Mutating a minibinder against a YprB ribonuclease H-like domain

The binder covers a largely hydrophobic surface of a bacterial YprB ribonuclease H-like domain-containing protein. Helices rich in leucine and aromatic residues form most of it, with a strand and loop from near the target's N-terminus along one side. The 77-residue minibinder lays its first helix across this surface, supported by the following loop and second helix.

Target sequence: MITPYSRELMLGIPQGTLIDLETTGLDADHDEIVLFGYIQGNRLEIICRSSQEEAPFIVQLAEIVQTLPKPFYAYNLSFEKGFLQSKGIDIEGIDLFQPWKEKAEALYLKWPKLDELFSHAEHYFNEPVVSGRDVPLLWQRFLHTEDDSYLQQIIRHNESDLLRELYLLVYYRDSYK

Starting binder sequence: GKNLTPEERELALEMVGFQVLKRFATRSPDGKEITQELFREMMEMVDEFLDEHDADDPEAVEALLDAVEAHIKRRLA

The two are predicted to dock like this:
């Protein structure tokens, strides 16, 4: 059995919705959506597939997305937009990735250096080591075993990504005085 | 952190700031909401931390998190 994950946040967003997907791969034409996480106001919500079939989940996801306040925010928005569009769900939004791209370019850094800095932070702060690349395997293990611990690892990854998006949005808008 | 370039310092600020947000966005002392103003004050503490400490020093970062928690308690009391 899969329990929907929900958490109240002590720091939220005044408008719009932060979103993040977990998928079985990177190819919207061939891969599937496993779970959808969002922050709206002071609520963090993650909805999960409970079965091997994607279609019932897509129906539920479409209903939720229709109700969520705009604009949408995502880190590398084209990823979410492409996957949702492949399932018949159109969204518009603001890409949170652009400020990080601009910083890397301003520093003349390559992506490996930024990854190395993030890896050091994860090590020192005892962050989860599960990466998005682990999600397809964790999903298959969950389907095969029905062991919720695999799904919980995917949920924790999604929550971490949503909180990172929250940081980016709040920090840049924290200049309101 | 003491010998960081301005650009490296900005990235370190964001990395430590994310840990502060992650710690307190889900478990504020006494369950009270953290306002944008309070979050700004917390980030000022992170900025001051980087003047004297490295972002990759786990004991120093934990001490920072304790100091931030105490600040939140004073502001929300």
């Amino acid at each position: 059995m899969i329990t929907p994950y929900s958490r109240e946040l002590m720091l939220g967003i005044p408008q719009g919705t932060l979103i993040d997907l977990e998928t079985t791969g990177l190819d919207a034409d061939h891969d599937e959506i496993v779970l959808f996480g969002y922050i709206q106001g002071n609520r963090l919500e993650i909805i999960c597939r409970s079965s091997q079939e994607e279609a019932p989940f897509i129906v539920q996801l479409a209903e939720i997305v229709q109700t969520l306040p705009k604009p949408f925010y995502a880190y590398n928005l084209s990823f979410e937009k492409g996957f949702l569009q492949s399932k018949g769900i159109d969204i518009e939004g603001i890409d949170l990735f652009q400020p990080w791209k601009e910083k890397a370019e301003a520093l003349y850094l390559k992506w490996p250096k930024l990854d190395e800095l993030f890896s050091h932070a994860e090590h020192y702060f005892n962050e989860p080591v599960v990466s998005g690349r682990d999600v397809p395997l964790l999903w298959q293990r969950f389907l095969h075993t029905e062991d919720d611990s695999y799904l919980q690892q995917i949920i924790r990854h999604n929550e971490s990504d949503l909180l990172r998006e929250l940081y980016l949005l709040v920090y840049y808008r924290d200049s309101y005085k | 952190g003491k010998n960081l370039t301005p650009e490296e310092r900005e990235l370190a600020l964001e990395m430590v700031g994310f840990q502060v947000l992650k710690r307190f966005a889900t478990r504020s002392p006494d369950g009270k909401e953290i306002t944008q103003e309070l979050f700004r004050e917390m980030m000022e503490m992170v900025d001051e931390f980087l003047d004297e400490h490295d972002a990759d020093d786990p004991e120093a970062v934990e001490a920072l998190l304790d100091a931030v928690e105490a600040h939140i308690k004073r502001r929300l009391a």

All structures and binding changes described here are computational predictions, not experimental observations. Each candidate is made from, and compared with, the working design, meaning the best sequence so far.

The first candidate is Leu11Gln, in the binder's first helix, where the leucine only grazes the target's Leu117. It underperforms the starting design in silico. No reliable bound arrangement emerges, so there are no new contacts to inspect, though a polar amide may be a poor match for this leucine-rich neighborhood.

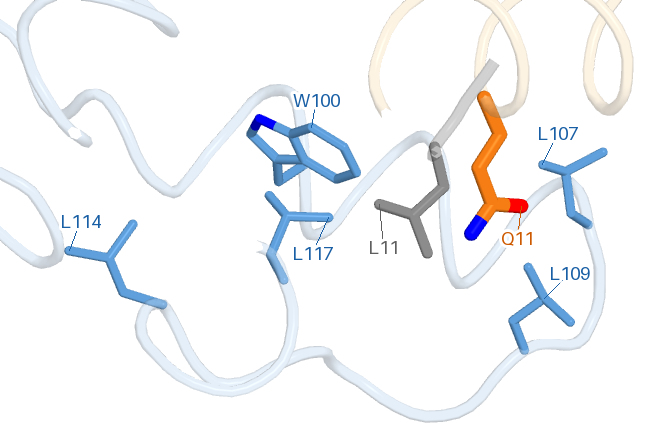
Leu11Gln is shown with the old side chain in gray, the new one in orange, and target residues including Leu114 and Leu117 in blue. The close-ups each come from a single predicted structure, whose polar contacts are dashed; some don't hold up in repeat predictions, and the text doesn't count them.

Ser28Met lengthens a binder loop residue that rests against the target's Met10. Predicted affinity falls, and the variant cannot be placed on the target with confidence. One possibility is that the loop needs a small or polar residue here to hold its shape.

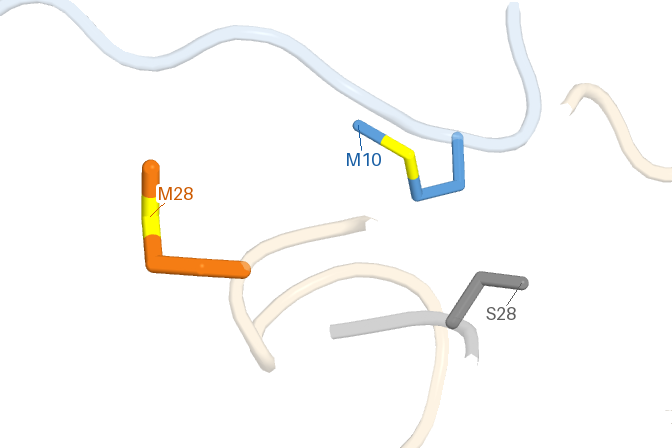
Ser28Met is overlaid on the earlier design's pose, beside the target's Met10.

In the first helix, Lys22His replaces a lysine that lies against the target's Glu127 and forms a salt bridge with it. Predicted affinity is essentially unchanged, so the lysine stays. The histidine meets the target's Phe125 instead, while the binder's Asp56 and Pro58 leave the target's Tyr124. The gain and losses seem to cancel.

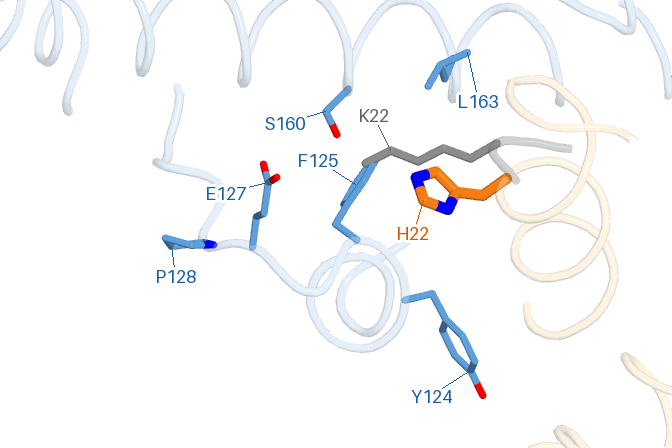
Lys22His appears with target residues including Tyr124, Phe125 and Glu127.

Met43Leu alters the second helix, where methionine leans on the target's Tyr167 and Tyr171. This candidate underperforms in silico. Its complex is too uncertain to interpret, but the shorter, branched leucine may fit those rings less readily than a flexible methionine.

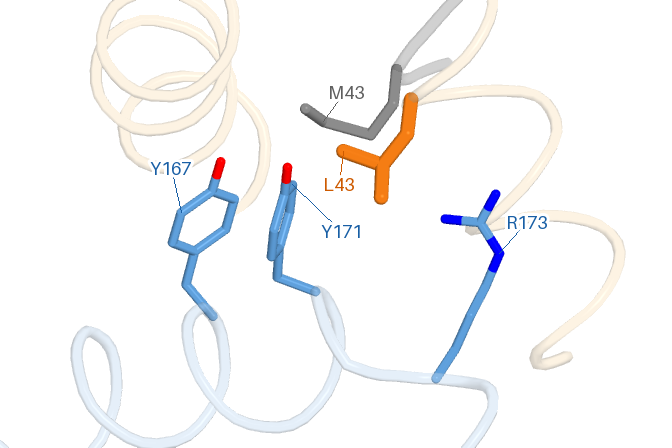
Met43Leu is drawn beside the target's Tyr167, Tyr171 and Arg173.

Met15Asp puts a carboxylate in the first helix, in place of a methionine touching the target's Ala121. Predicted affinity rises, and this becomes the working design. The aspartate hydrogen-bonds to the target backbone at His120 and Ala121, and also rests against and hydrogen-bonds to the His120 side chain. These residues begin a target helix, where exposed backbone amides often welcome a negative charge, which probably makes aspartate the better partner.

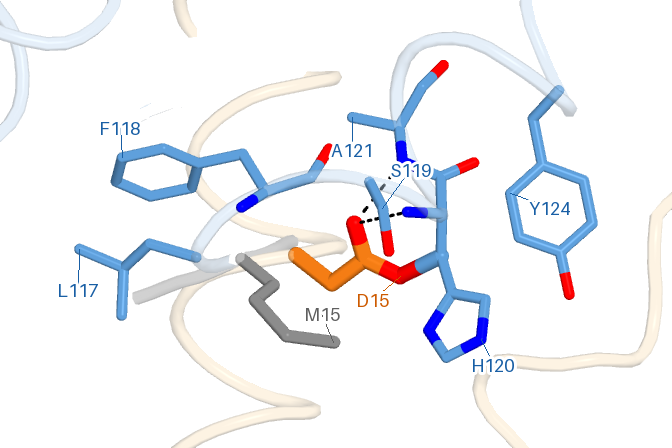
Met15Asp is shown among target residues including Ser119, His120 and Ala121.

With Asp15 in place, the next mutation is Lys22Tyr. The lysine now contacts the target's Phe125 while still pairing with Glu127. The candidate outperforms the working design in silico and is carried forward. Tyrosine settles among the target's Ala121, Tyr124, Phe125 and Leu163, which suggests that filling this hydrophobic hollow with a large ring is worth more than the salt bridge.

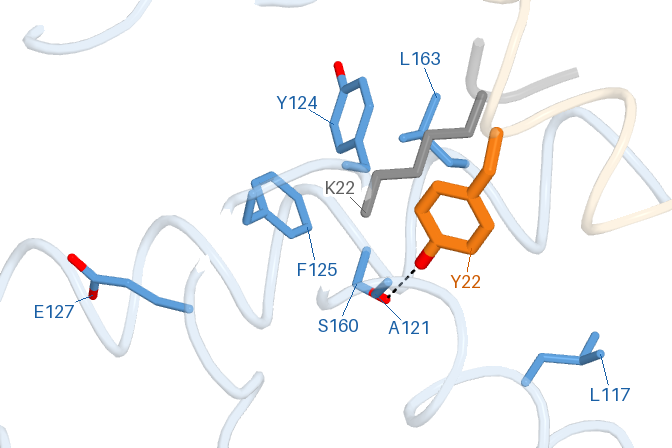
Lys22Tyr appears with target residues including Ala121, Tyr124, Phe125, Glu127 and Leu163.

Thr26Met changes a residue near the end of the first helix that sits against the target's Arg7. The result is a fall in predicted affinity. Methionine keeps that contact and reaches the target's Leu9 and Leu163, but contacts shift farther along the helix, with the binder's Glu7 and Gln19 leaving the target's Leu109 and His120, respectively. The added bulk may disturb how the helix is seated.

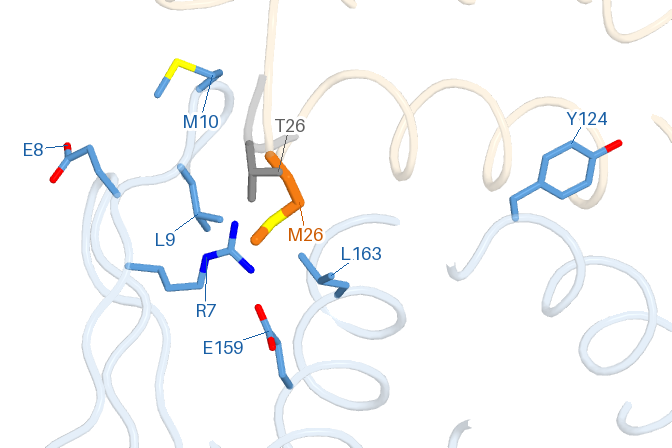
Thr26Met is drawn with target residues including Arg7, Leu9 and Leu163.

Leu13Ala shortens a first-helix side chain that lies on the target's Tyr171. In silico, the variant underperforms. Alanine only brushes the target's Tyr167, and Tyr171 also loses its contact with the binder's Phe39. Poorer hydrophobic cover for that ring is the likely cost.

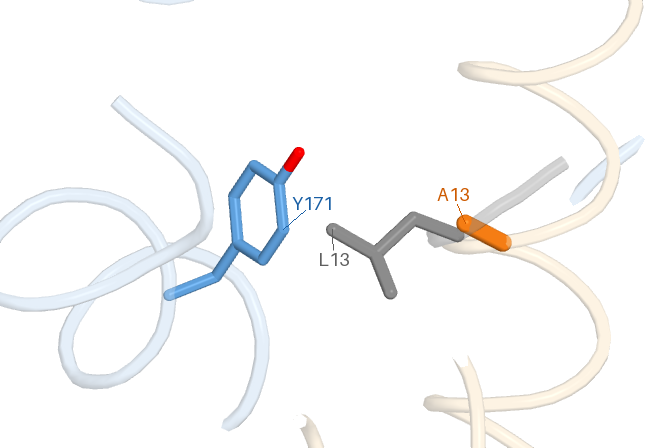
Leu13Ala is shown next to the target's Tyr171.

Ser28Phe puts an aromatic ring at the loop position where serine meets the target's Met10. Predicted affinity falls sharply. Phenylalanine still touches Met10, now joined by the binder's Ile34, but the binder's Gln36 loses its hydrogen bond to the target backbone at Gly12. Together with Ser28Met, this suggests that large hydrophobic residues here distort the loop's fit.

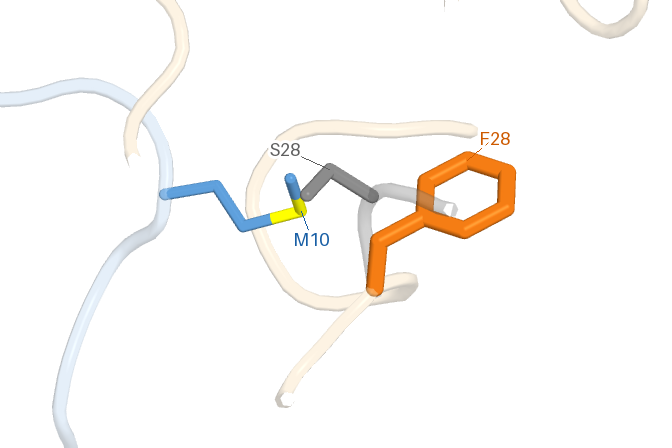
Ser28Phe appears alongside the target's Met10.

Farther along the loop, Lys32Glu reverses the charge of a residue with only glancing contact to the target's Met10. It underperforms the working design in silico. Glutamate is just as peripheral, and the binder's distant Leu11 slips off the target's Pro112. The contacts explain little, although the target's overall negative charge might favor lysine.

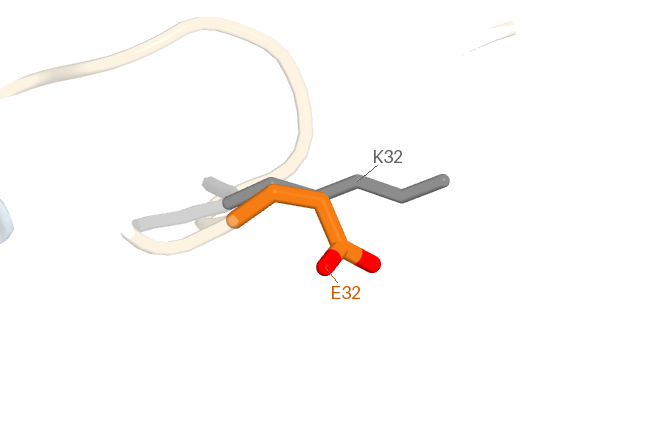
Lys32Glu is shown with no target residue close enough to be drawn.

Lys32Ile gives that same lysine, at the fringe of the target's Met10, a branched hydrophobic replacement. Here predicted affinity falls by a large margin. Both Ile32 and the binder's Ile34 now press on Met10, and the binder's Thr26 gains a backbone hydrogen bond to the target's Arg7. Added contacts do not account for the decline, but both substitutions at this position fit a role for lysine's charge or its conformational preferences.

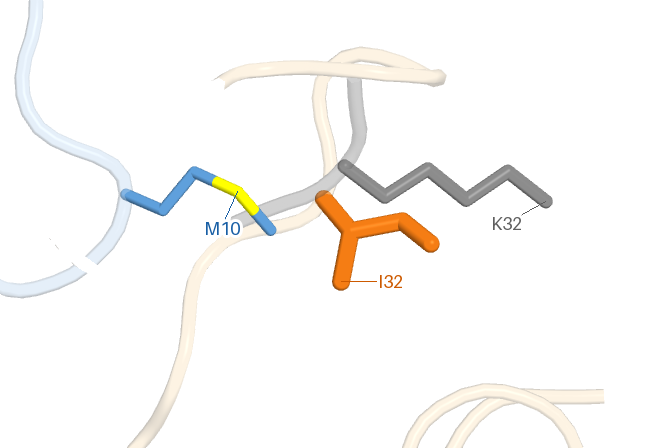
Lys32Ile is drawn with the target's Met10.

Tyr22His places a smaller ring where the binder's tyrosine contacts the target's Ala121, Tyr124, Phe125 and Leu163. The candidate underperforms in silico, so tyrosine is retained. Histidine keeps Phe125 and Leu163 but misses Ala121 and Tyr124. It apparently fills the hollow only partly, consistent with its earlier tie with lysine.

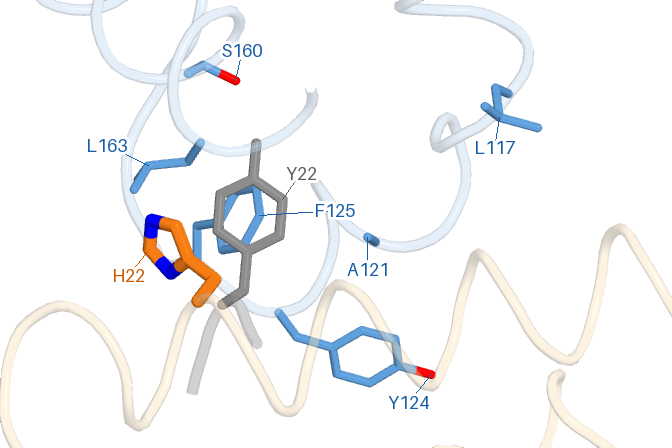
Tyr22His appears among target residues including Ala121, Tyr124, Phe125 and Leu163.

Arg27Lys exchanges basic residues in the binder's loop, where arginine skims the target's Met10 and Tyr124. Predicted affinity holds about level, and the working design keeps arginine. Lysine retains just the faint Met10 contact, so the guanidinium group itself seems to contribute little.

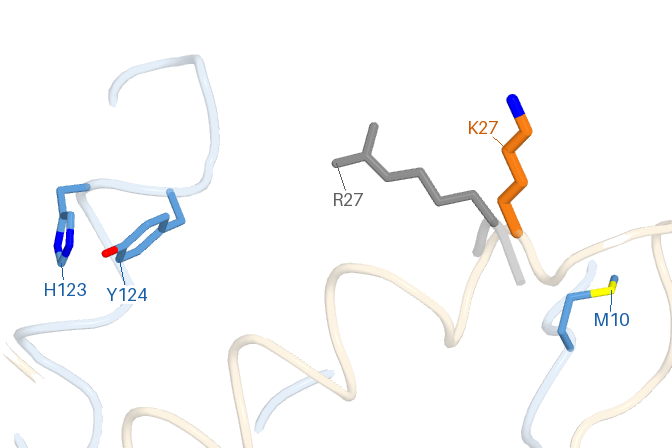
Arg27Lys is shown with the target's Met10, His123 and Tyr124.

Leu21Phe enlarges a first-helix residue nestled against the target's Leu11, Leu166 and Tyr167. The two designs perform about equally in silico, and leucine stays. Phenylalanine preserves these partners and adds the target's Leu163, while the binder's Glu7, Leu11 and Glu14 shed contacts. The site appears to accept a ring, with the local gain offset elsewhere.

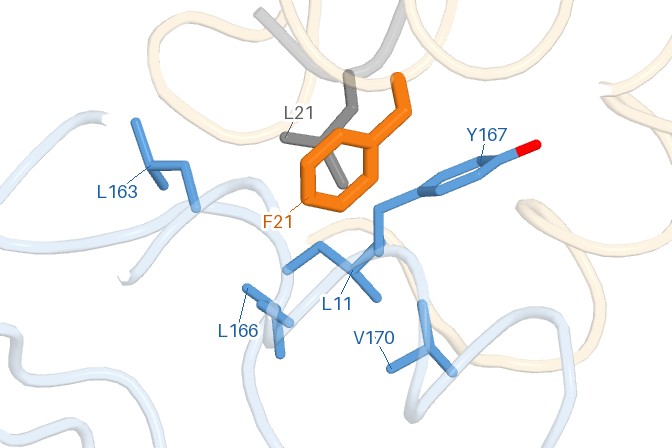
Leu21Phe is drawn among target residues including Leu11, Leu163, Leu166 and Tyr167.

One helical turn along, Ala25Ile changes a residue whose backbone hydrogen-bonds to that of the target's Met10. There is no appreciable change in predicted affinity, so alanine remains. Isoleucine keeps the bond and reaches the target's Leu9, Leu11, Tyr124, Leu163 and Leu166. However, the binder's Leu21 loses the target's Leu11 and Leu166, so the neighbors may simply be competing for the same space.

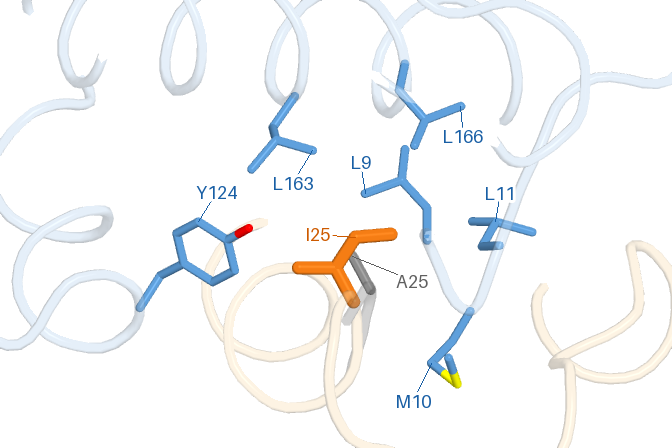
Ala25Ile appears with target residues including Leu9, Met10, Leu11 and Leu166.

Arg27Leu makes a hydrophobic residue of the loop arginine that lightly touches the target's Met10 and Tyr124. Predicted affinity falls. Leucine still only grazes Met10, and the binder's Glu7 and Leu11 part from the target's Leu109 and Pro112. Since lysine is tolerated, a positive or at least long, polar side chain probably suits this position.

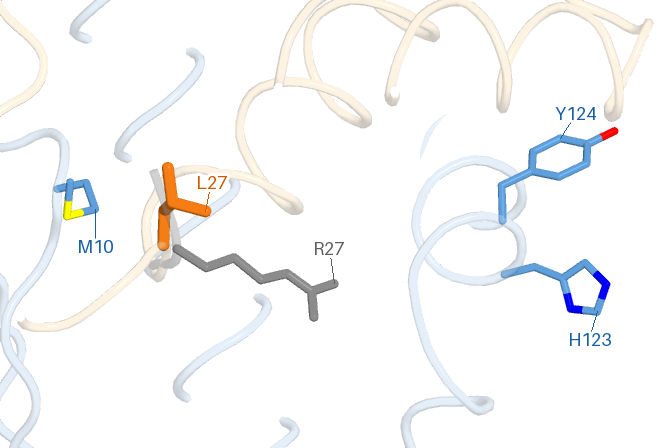
Arg27Leu is shown near the target's Met10, His123 and Tyr124.

Glu14Asn puts a shorter, neutral residue in the first helix, where glutamate lies against the target's Trp100, Tyr167 and Tyr172 and hydrogen-bonds to Tyr172. It outperforms the working design by a wide margin in silico and is kept. Asparagine tucks against the target's Phe118, Tyr167 and Tyr172, hydrogen-bonding to both tyrosines. The binder's Glu10 also gains a hydrogen bond to Tyr172, and its Asp15 regains one to the target's His120 backbone. A compact amide that both donates and accepts hydrogen bonds is probably easier to bury among these rings than a carboxylate.

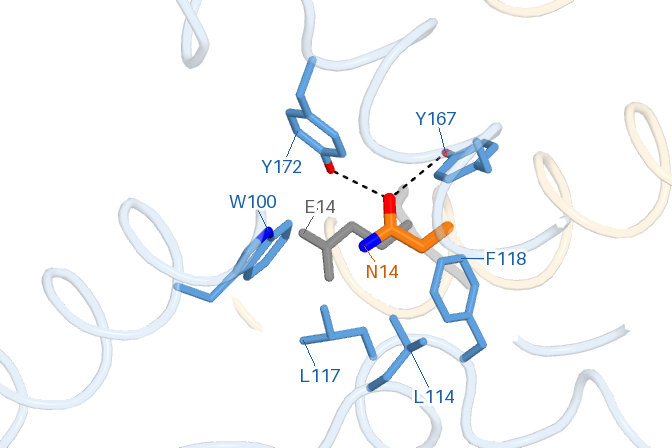
Glu14Asn is drawn among target residues including Trp100, Phe118, Tyr167 and Tyr172.

The best design overall is Glu14Asn/Met15Asp/Lys22Tyr, which far outperforms the starting binder in silico and has a confidently predicted interface.

Final binder sequence: GKNLTPEERELALNDVGFQVLYRFATRSPDGKEITQELFREMMEMVDEFLDEHDADDPEAVEALLDAVEAHIKRRLA

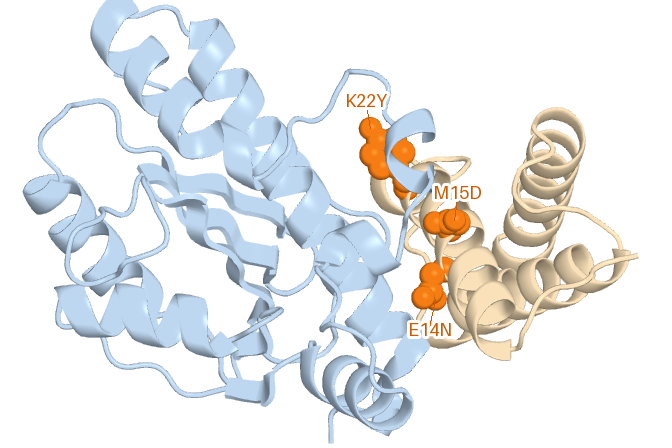
The whole final complex shows the target in pale blue and the binder in pale orange, with the side chains that differ from the start as orange spheres.

Against this target, the predictions favor a helix with a hydrophobic center and short, well-placed polar groups beside it. The binder's Phe18 lies among the target's Phe118, Ala121, Phe125, Leu163 and Arg164, while leucine or phenylalanine at binder position 21 covers the target's Leu11, Leu166 and Tyr167. Position 22 does better with tyrosine, facing the target's Phe125 and Leu163, than with lysine or histidine. The preferred polar residues are asparagine at 14, bonding to the target's Tyr167 and Tyr172, and aspartate at 15, engaging its His120.

Around that center, the binder's Ala25 and Ile34 pair with the backbone of the target's Met10, and its Leu13, Phe39 and Met43 together cover the target's Tyr167, Val170 and Tyr171. The predictions favor keeping leucine at binder positions 11 and 13, threonine at 26, methionine at 43, serine at 28 and basic residues at 27 and 32. They disfavor an acid at 32 and hydrophobic replacements at 26, 27, 28 and 32, even where the new side chain touches more of the target.